Shaping a minibinder against a dinitrogenase cofactor biosynthesis protein

Let us begin with a tryptophan. It sits in a loop of our target, a bacterial dinitrogenase iron-molybdenum cofactor biosynthesis domain-containing protein, and offers a broad, flat ring to anything that approaches. Facing it is a minibinder of 67 residues. Every structure and outcome we discuss is a computed prediction, plausible but untested at the bench.

Here is the target: MKIAVPVWEGKVSPVFDTATRLLVVQMEGRREKERFTTPLHEEEPSRRCLYLKNIGVDTLICGAISRPFFEMLSAFGMEVIAWITGPQEKVIDAWMNGCLLREEFLMPGCSHDSLYGEG

And here is the starting binder: GKWELILKGFELEYDDSNFILYRLKVKKEEEAKEVAEEVREALKEEGRNDRVALYYEDGKWYLIIAP

Predicted structure:
């Protein structure tokens, strides 16, 4: 199982659409097996999303993401956990422990109700 | 609209159909959150449920609007 996090200076990148670096973590059971960082140079939406698919990303944990990217990645069968902020290692640990959806990891100014279509 | 008036004094960094990004000229997180809430409320008054979020980078607060 592979999780990916767009990263900048040790933190989740604020905006997936323009992020330039992807941290990929290979999981084996409950343990991290290996990790690598790869450039994210593709700007064209379908090429950018296909790149993540071809790496074998199962779960993307990211900051802000536009609807076209979210929908395309979801259509590839990827789980997208968006609007996340924090140091990359704390975010990865929180995901592993089932704690990622706590308010401390939600980007400032964001609301859970807005993410679920509160009108 | 009204949300644009709220942001009139701040710097528009990016605007397309999928993302709007402003650099706010505020120093404190609480001030940035107040702006974000005003923008969210103004968008709701227009019948929009855009996602609004903030981030801090290089000593600056940024506001995102994502339809």
């Amino acid at each position: 199982m592979k999780i990916a996090v767009p990263v900048w200076e040790g933190k989740v990148s604020p905006v997936f659409d323009t992020a330039t670096r992807l941290l990929v973590v290979q999981m084996e059971g409950r343990r991290e097996k290996e990790r690598f960082t790869t450039p994210l140079h593709e700007e064209e939406p379908s090429r950018r999303c296909l790149y993540l698919k071809n790496i074998g990303v199962d779960t993307l944990i990211c900051g802000a993401i536009s609807r076209p990217f979210f929908e395309m990645l979801s259509a590839f069968g990827m789980e997208v956990i968006a609007w996340i902020t924090g140091p990359q290692e704390k975010v990865i640990d929180a995901w592993m422990n089932g704690c990622l959806l706590r308010e401390e990891f939600l980007m400032p100014g964001c609301s859970h109700d807005s993410l679920y279509g509160e009108g | 609209g009204k949300w644009e008036l709220i942001l009139k004094g701040f710097e528009l960094e990016y605007d397309d159909s999928n993302f709007i990004l402003y650099r706010l000229k505020v120093k404190k997180e609480e001030e940035a959150k107040e702006v974000a809430e005003e923008v969210r409320e103004a968008l709701k008054e227009e019948g929009r449920n855009d996602r609004v979020a903030l981030y801090y980078e290089d000593g600056k607060w940024y506001l995102i609007i994502a339809p």

The binder lays its sheet across that tryptophan, the target's W83, and across target loops containing P14 and V15, A64 to S66, and M107 to C110. Its second helix also reaches the last of these loops. Each design makes one mutation in the best sequence so far, which we call the working design.

We start with N to T at position 49, and the modelled interaction stays about the same. In this binder loop, asparagine has no lasting partner, while threonine rests against the target's G119. Meanwhile, the binder's F19 loses touch with the target's A64. Perhaps the gain and the loss cancel. We keep the starting sequence.

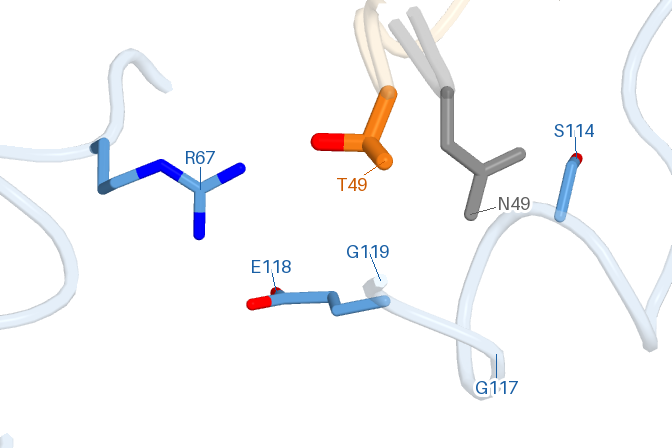
N to T at binder position 49, with the old side chain in gray, the new one in orange, and target residues including R67, S114 and G119 in blue. The close-ups each come from a single predicted structure, whose polar contacts are dashed; the text counts only contacts that most of the models share.

With R to L at position 40, the modelled interface deteriorates sharply. Arginine reaches from the binder's second helix to form a hydrogen bond with the backbone of the target's G109. With leucine, the binder has no reliable placement on the target. A shorter, purely hydrocarbon side chain cannot make that bond, which may be the reason. Arginine stays.

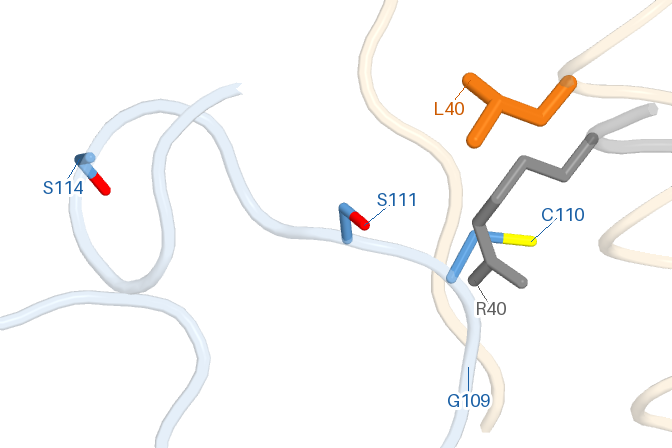
R to L at binder position 40, beside the target's G109, C110, S111 and S114.

Now take F to Y at position 19, which gives a better predicted binder. On the binder's second strand, phenylalanine lies against the target's V15, A64, I65 and S66. Tyrosine keeps V15 and trades the others for D17, while the binder's R51 gains contact with the target's L115. The added hydroxyl plausibly suits a spot where a greasy valine borders a polar aspartate. This becomes the working design.

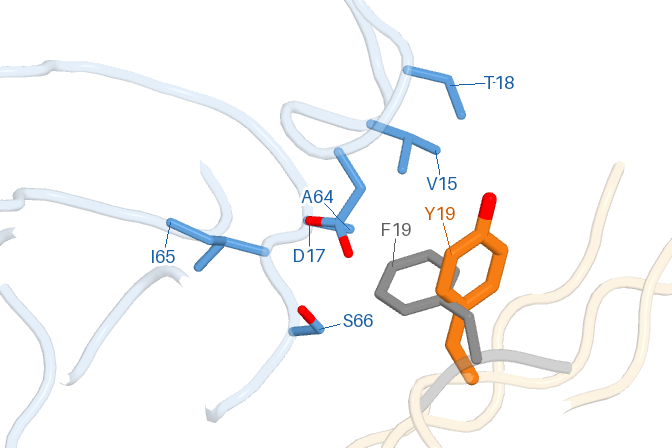
F to Y at binder position 19, with the target's V15, D17, T18 and A64 to S66.

N to Y at position 49 makes the modelled interaction far weaker. The asparagine has no persistent contact to lose, yet with tyrosine the binder cannot be placed with confidence. Since the small threonine is tolerated in the starting design, the bulk of the ring may be the trouble, though we have no dependable contacts to confirm it.

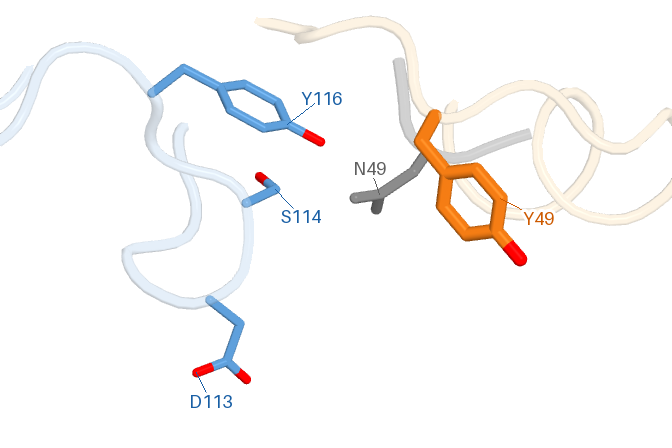
N to Y at binder position 49, near the target's D113, S114 and Y116.

Next comes E to D at position 29, and the result is a much poorer predicted binder. Glutamate, on the binder's second helix, only grazes the target's P108. Aspartate carries the same charge on a side chain one carbon shorter, and leaves the arrangement of the complex uncertain. So faint a contact hardly explains this. Aspartate is less at home in helices, which could contribute.

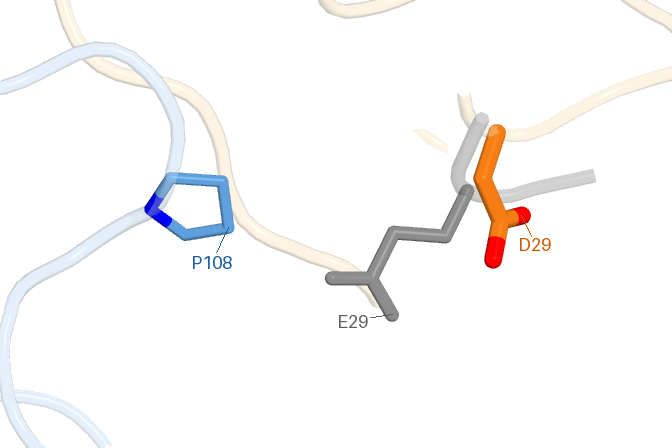
E to D at binder position 29, with the target's P108.

When we make A to K at position 53, the modelled interface deteriorates badly. This alanine, on the binder's third strand, tucks its methyl group against the target's W83 and M107. Lysine yields no trustworthy arrangement of the two proteins. A long, charged side chain probably finds neither room nor enough water in that nonpolar space.

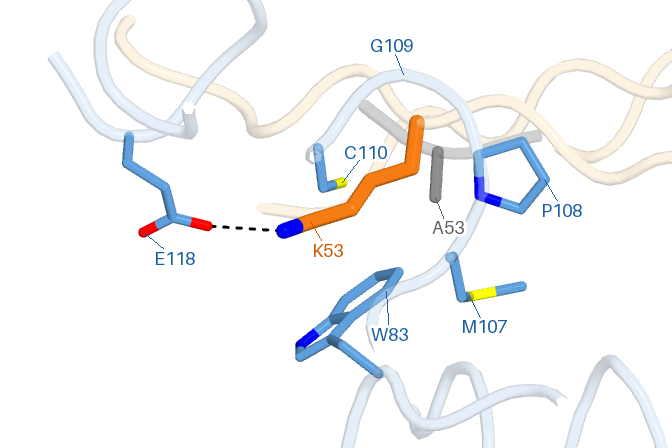
A to K at binder position 53, with the target's W83, M107 to C110 and E118.

At the same site, A to G at position 53 leaves the modelled interaction much weaker. Where alanine sits snugly against the target's W83 and M107, glycine only brushes them, along with P108 and C110. The binder's Y55 also loses the target's M107. The methyl group seems to fill a useful space, and glycine's flexibility may loosen the strand as well. We keep alanine.

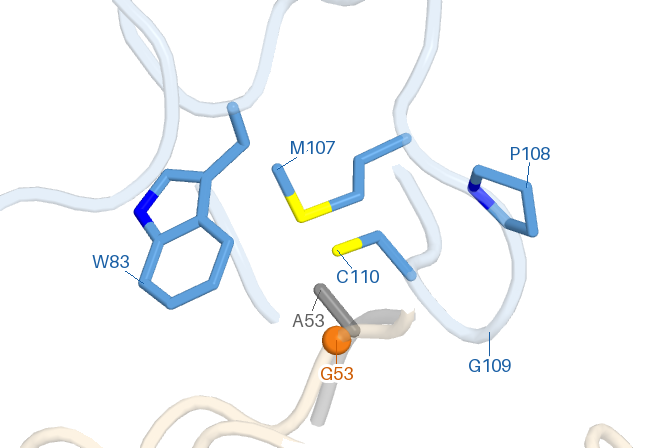
A to G at binder position 53, with the target's W83 and M107 to C110.

Consider A to K at position 36, a far poorer predicted binder. Alanine on the binder's second helix just skims the target's G109, and with lysine there is no convincing placement. A light contact need not mean spare room: the helix may pass too close to the target loop to accept a long side chain.

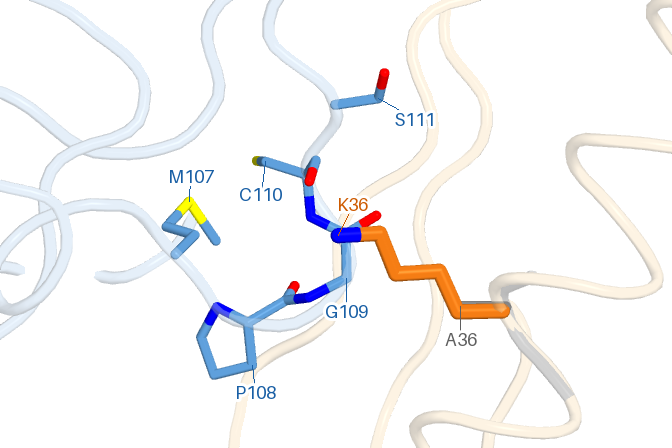
A to K at binder position 36, with the variant laid onto the earlier design's pose beside the target's M107 to S111.

With Y to F at position 55, the modelled interface improves. On the binder's third strand, either ring lies against the target's P14, V15 and M107. These are nonpolar neighbours, so removing the hydroxyl may spare the cost of burying a polar group. The binder's D58 also ceases to sit near the target's E9, which could ease repulsion between negative charges. The working design now carries Y19 and F55.

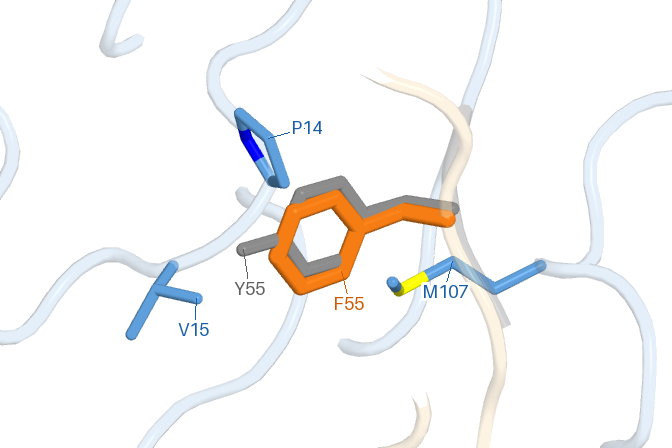
Y to F at binder position 55, with the target's P14, V15 and M107.

Moving to a binder loop, N to Y at position 18 weakens the modelled interaction. Asparagine touches the target's S66, and tyrosine extends that contact to P45, P68 and F69. Elsewhere, though, the binder's R51 loses the target's L115. Accommodating the ring may shift the binder slightly, so that a larger local footprint comes at a cost to the whole. Asparagine remains.

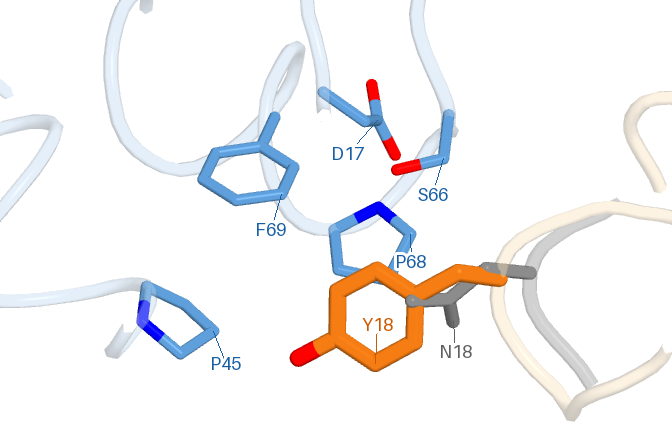
N to Y at binder position 18, with the target's D17, P45, S66, P68 and F69.

R to F at position 40 produces a much poorer predicted binder. Arginine's hydrogen bond to the backbone of the target's G109 disappears, and phenylalanine finds no stable contact in exchange. The binder's R51 and F55 also lose the target's L115 and V15, respectively. As with leucine, a hydrophobic side chain appears ill suited to this stretch of polar backbone.

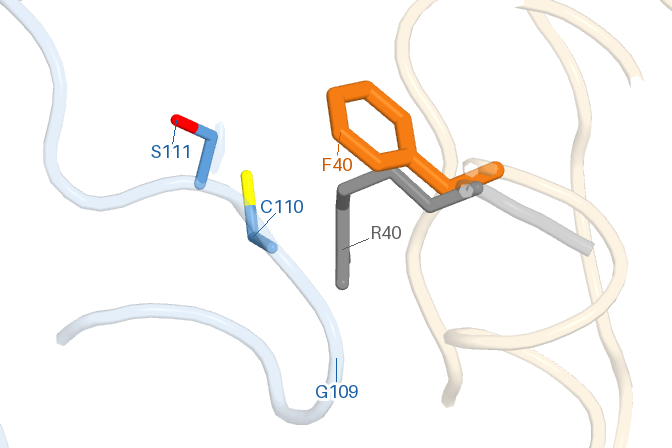
R to F at binder position 40, beside the target's G109, C110 and S111.

At the binder's C terminus we have P to K at position 67, and the modelled interaction gets stronger. Proline already uses its backbone to hydrogen bond with the target's R67. With lysine, the bond runs from backbone to backbone. The backbone of the binder's N49 now bonds to that same arginine, and the binder's Y19 touches and hydrogen bonds to the target's T18, although the binder's F55 gives up the target's V15 and M107. Nothing here points to lysine's charge. More likely, removing proline's rigid ring lets the chain end settle differently. K67 joins Y19 and F55 in the working design.

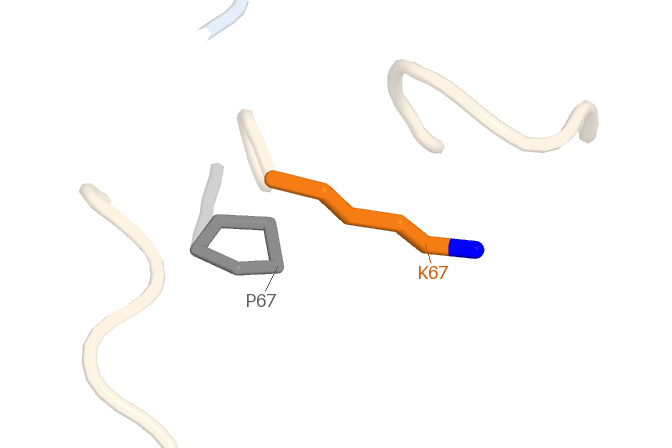
P to K at binder position 67, with no target residue close enough to be drawn.

After I to Y at position 64, the modelled interface deteriorates markedly. Isoleucine, on the binder's fourth strand, nestles against the target's V15 and A64. Tyrosine keeps both, reaches the target's I65 and W83, and hydrogen bonds to its D17 and the backbone of its S66. The binder's F55 even regains the target's V15 and M107. But the binder's N18 loses the target's S66, and the binder's Y19 loses both its contact with the target's V15 and its bond to T18. The large ring seems to win its contacts by displacing its neighbours, so new hydrogen bonds alone are a poor guide. We keep isoleucine.

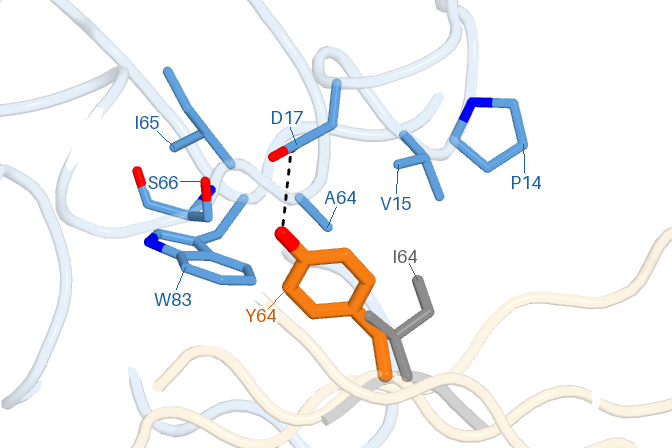
I to Y at binder position 64, with the target's P14, V15, D17, A64 to S66 and W83.

What about R to K at position 40? The modelled interaction gets far weaker. Lysine preserves the charge and the bond to the backbone of the target's G109, but lacks the contact arginine now makes with the target's S114. The binder's R51 picks up S114 while losing its bond to the target's I65 backbone and its contact with the target's R67. The binder's N49 also loses its bond to that arginine, though the binder's F55 recovers the target's M107. The reach and flat tip of R40 may help position the whole binder.

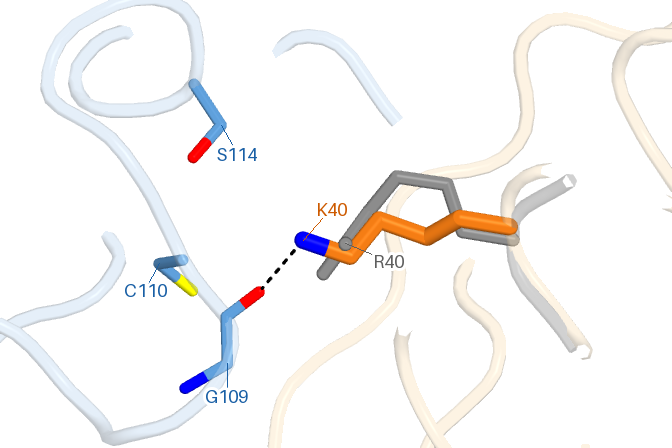
R to K at binder position 40, beside the target's G109, C110 and S114.

K to N at position 25 leaves the modelled interface essentially as good as before. Neither side chain in this binder loop has a regular partner on the target, which fits the result. The binder's E57 comes near the target's similarly charged E9, with no evident penalty. The working design is unchanged.

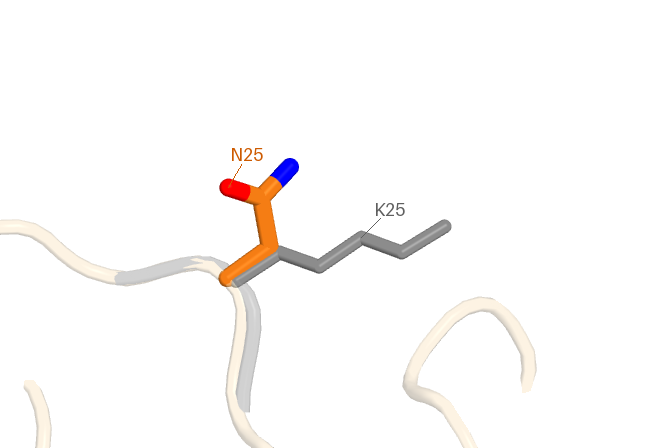
K to N at binder position 25, with no target residue near enough to show.

With R to Q at position 40, we get a poorer predicted binder. Glutamine only glances off the target's G109, without arginine's hydrogen bond or its contact with the target's S114. The binder's R51 loses its bond to the target's I65 and moves away from the target's R67, shedding both a contact and a like-charge neighbour, while the binder's F55 regains the target's M107. Glutamine may simply be too short. The contacts do not clearly explain why it costs less than lysine.

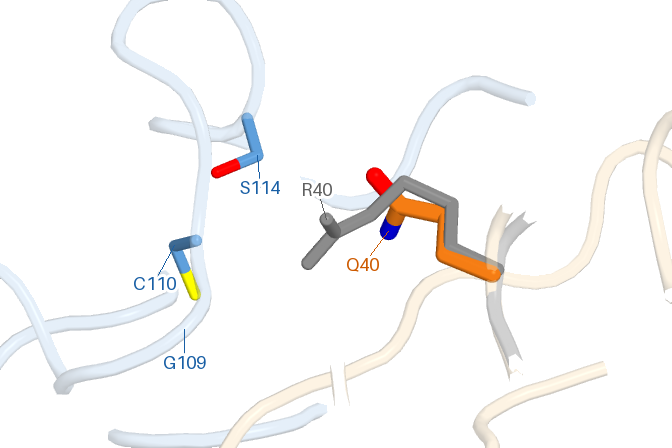
R to Q at binder position 40, with the target's G109, C110 and S114.

Turn to D to H at position 16, where the modelled interaction becomes much weaker. Neither residue in this binder loop holds on to the target. Elsewhere, the binder's R51 leaves the target's I65 and R67 for S114 and a salt bridge with E118, and the binder's R40 loses the target's S114. Aspartate may help shape its own loop, but no direct contact accounts for the result.

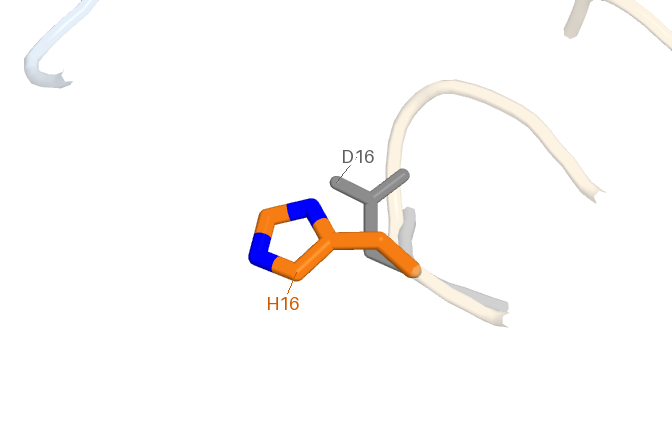
D to H at binder position 16, with no target residue within drawing range.

E to K at position 29 causes the modelled interface to deteriorate. Lysine leans on the target's P108, which glutamate scarcely reaches. However, the binder's R40 loses the target's S114, and the binder's R51 loses its hold on the target's I65 and R67. Since aspartate also fares poorly, charge alone cannot be the explanation, and glutamate's length and charge may matter together.

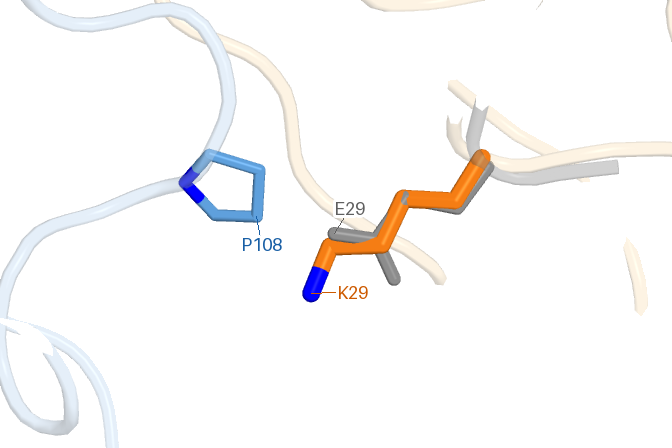
E to K at binder position 29, beside the target's P108.

Then A to T at position 53 gives a far poorer predicted binder. Alanine now fits against the target's W83, M107 and C110, whereas threonine leaves the binder without a dependable position. Threonine generally suits strands, so its extra bulk and polar hydroxyl are the likelier problem. Together with lysine and glycine, this suggests a space sized for a methyl group.

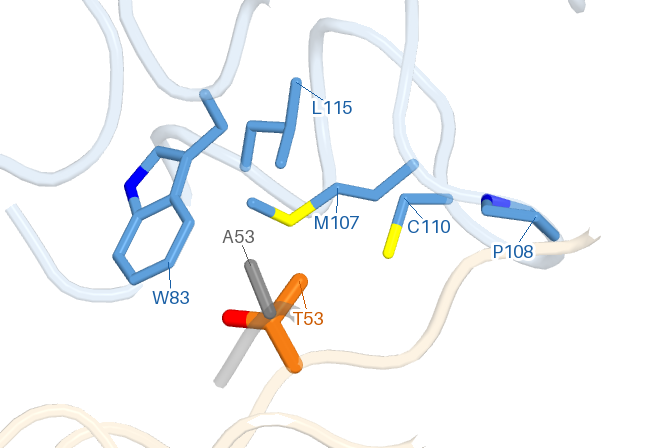
A to T at binder position 53, with the target's W83, M107, P108, C110 and L115.

The best design overall therefore combines F to Y at position 19, Y to F at position 55 and P to K at position 67. It is a far better predicted binder than the start, and its interface is modelled with confidence.

Here is its sequence: GKWELILKGFELEYDDSNYILYRLKVKKEEEAKEVAEEVREALKEEGRNDRVALFYEDGKWYLIIAK

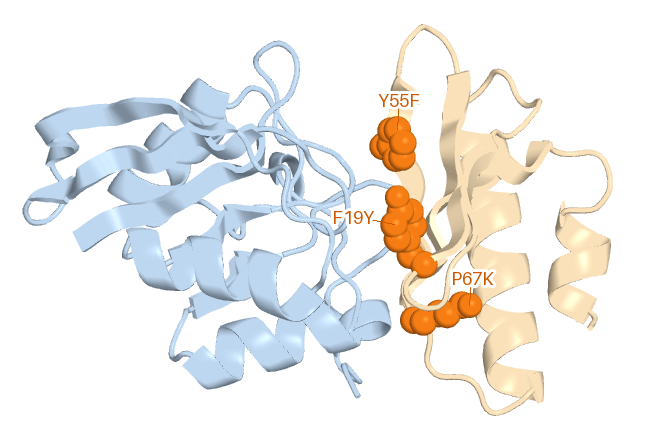
The whole final complex, with the target in pale blue, the binder in pale orange and the side chains that differ from the start as orange spheres.

So what does this target want? The predictions favor a closely fitted, nonpolar sheet face. The binder needs alanine at position 53, against the target's W83, M107 and C110, with the binder's A66 also meeting the tryptophan. Isoleucine is preferred to tyrosine at position 64, beside the target's V15 and A64, and phenylalanine to tyrosine at position 55, over the target's P14. The binder's L54 and W61 both rest on the target's P108, with L54 adding a bond between backbones, though neither is tested by mutation.

Around that face, the predictions favor well-placed polar groups: arginine at position 40 for the backbone of the target's G109, tyrosine at position 19 for the target's V15, D17 and T18, and lysine over proline at position 67, where the backbone meets the target's R67. They also favor keeping the binder's D16, N18, E29 and A36, however modest their contacts look, and leaving the binder's R51 seated against the target's I65, R67, W83 and L115. What they advise against is replacing R40, changing the size of A53, putting a long side chain at position 36, or chasing extra contact with a bulky ring at position 18, 49 or 64.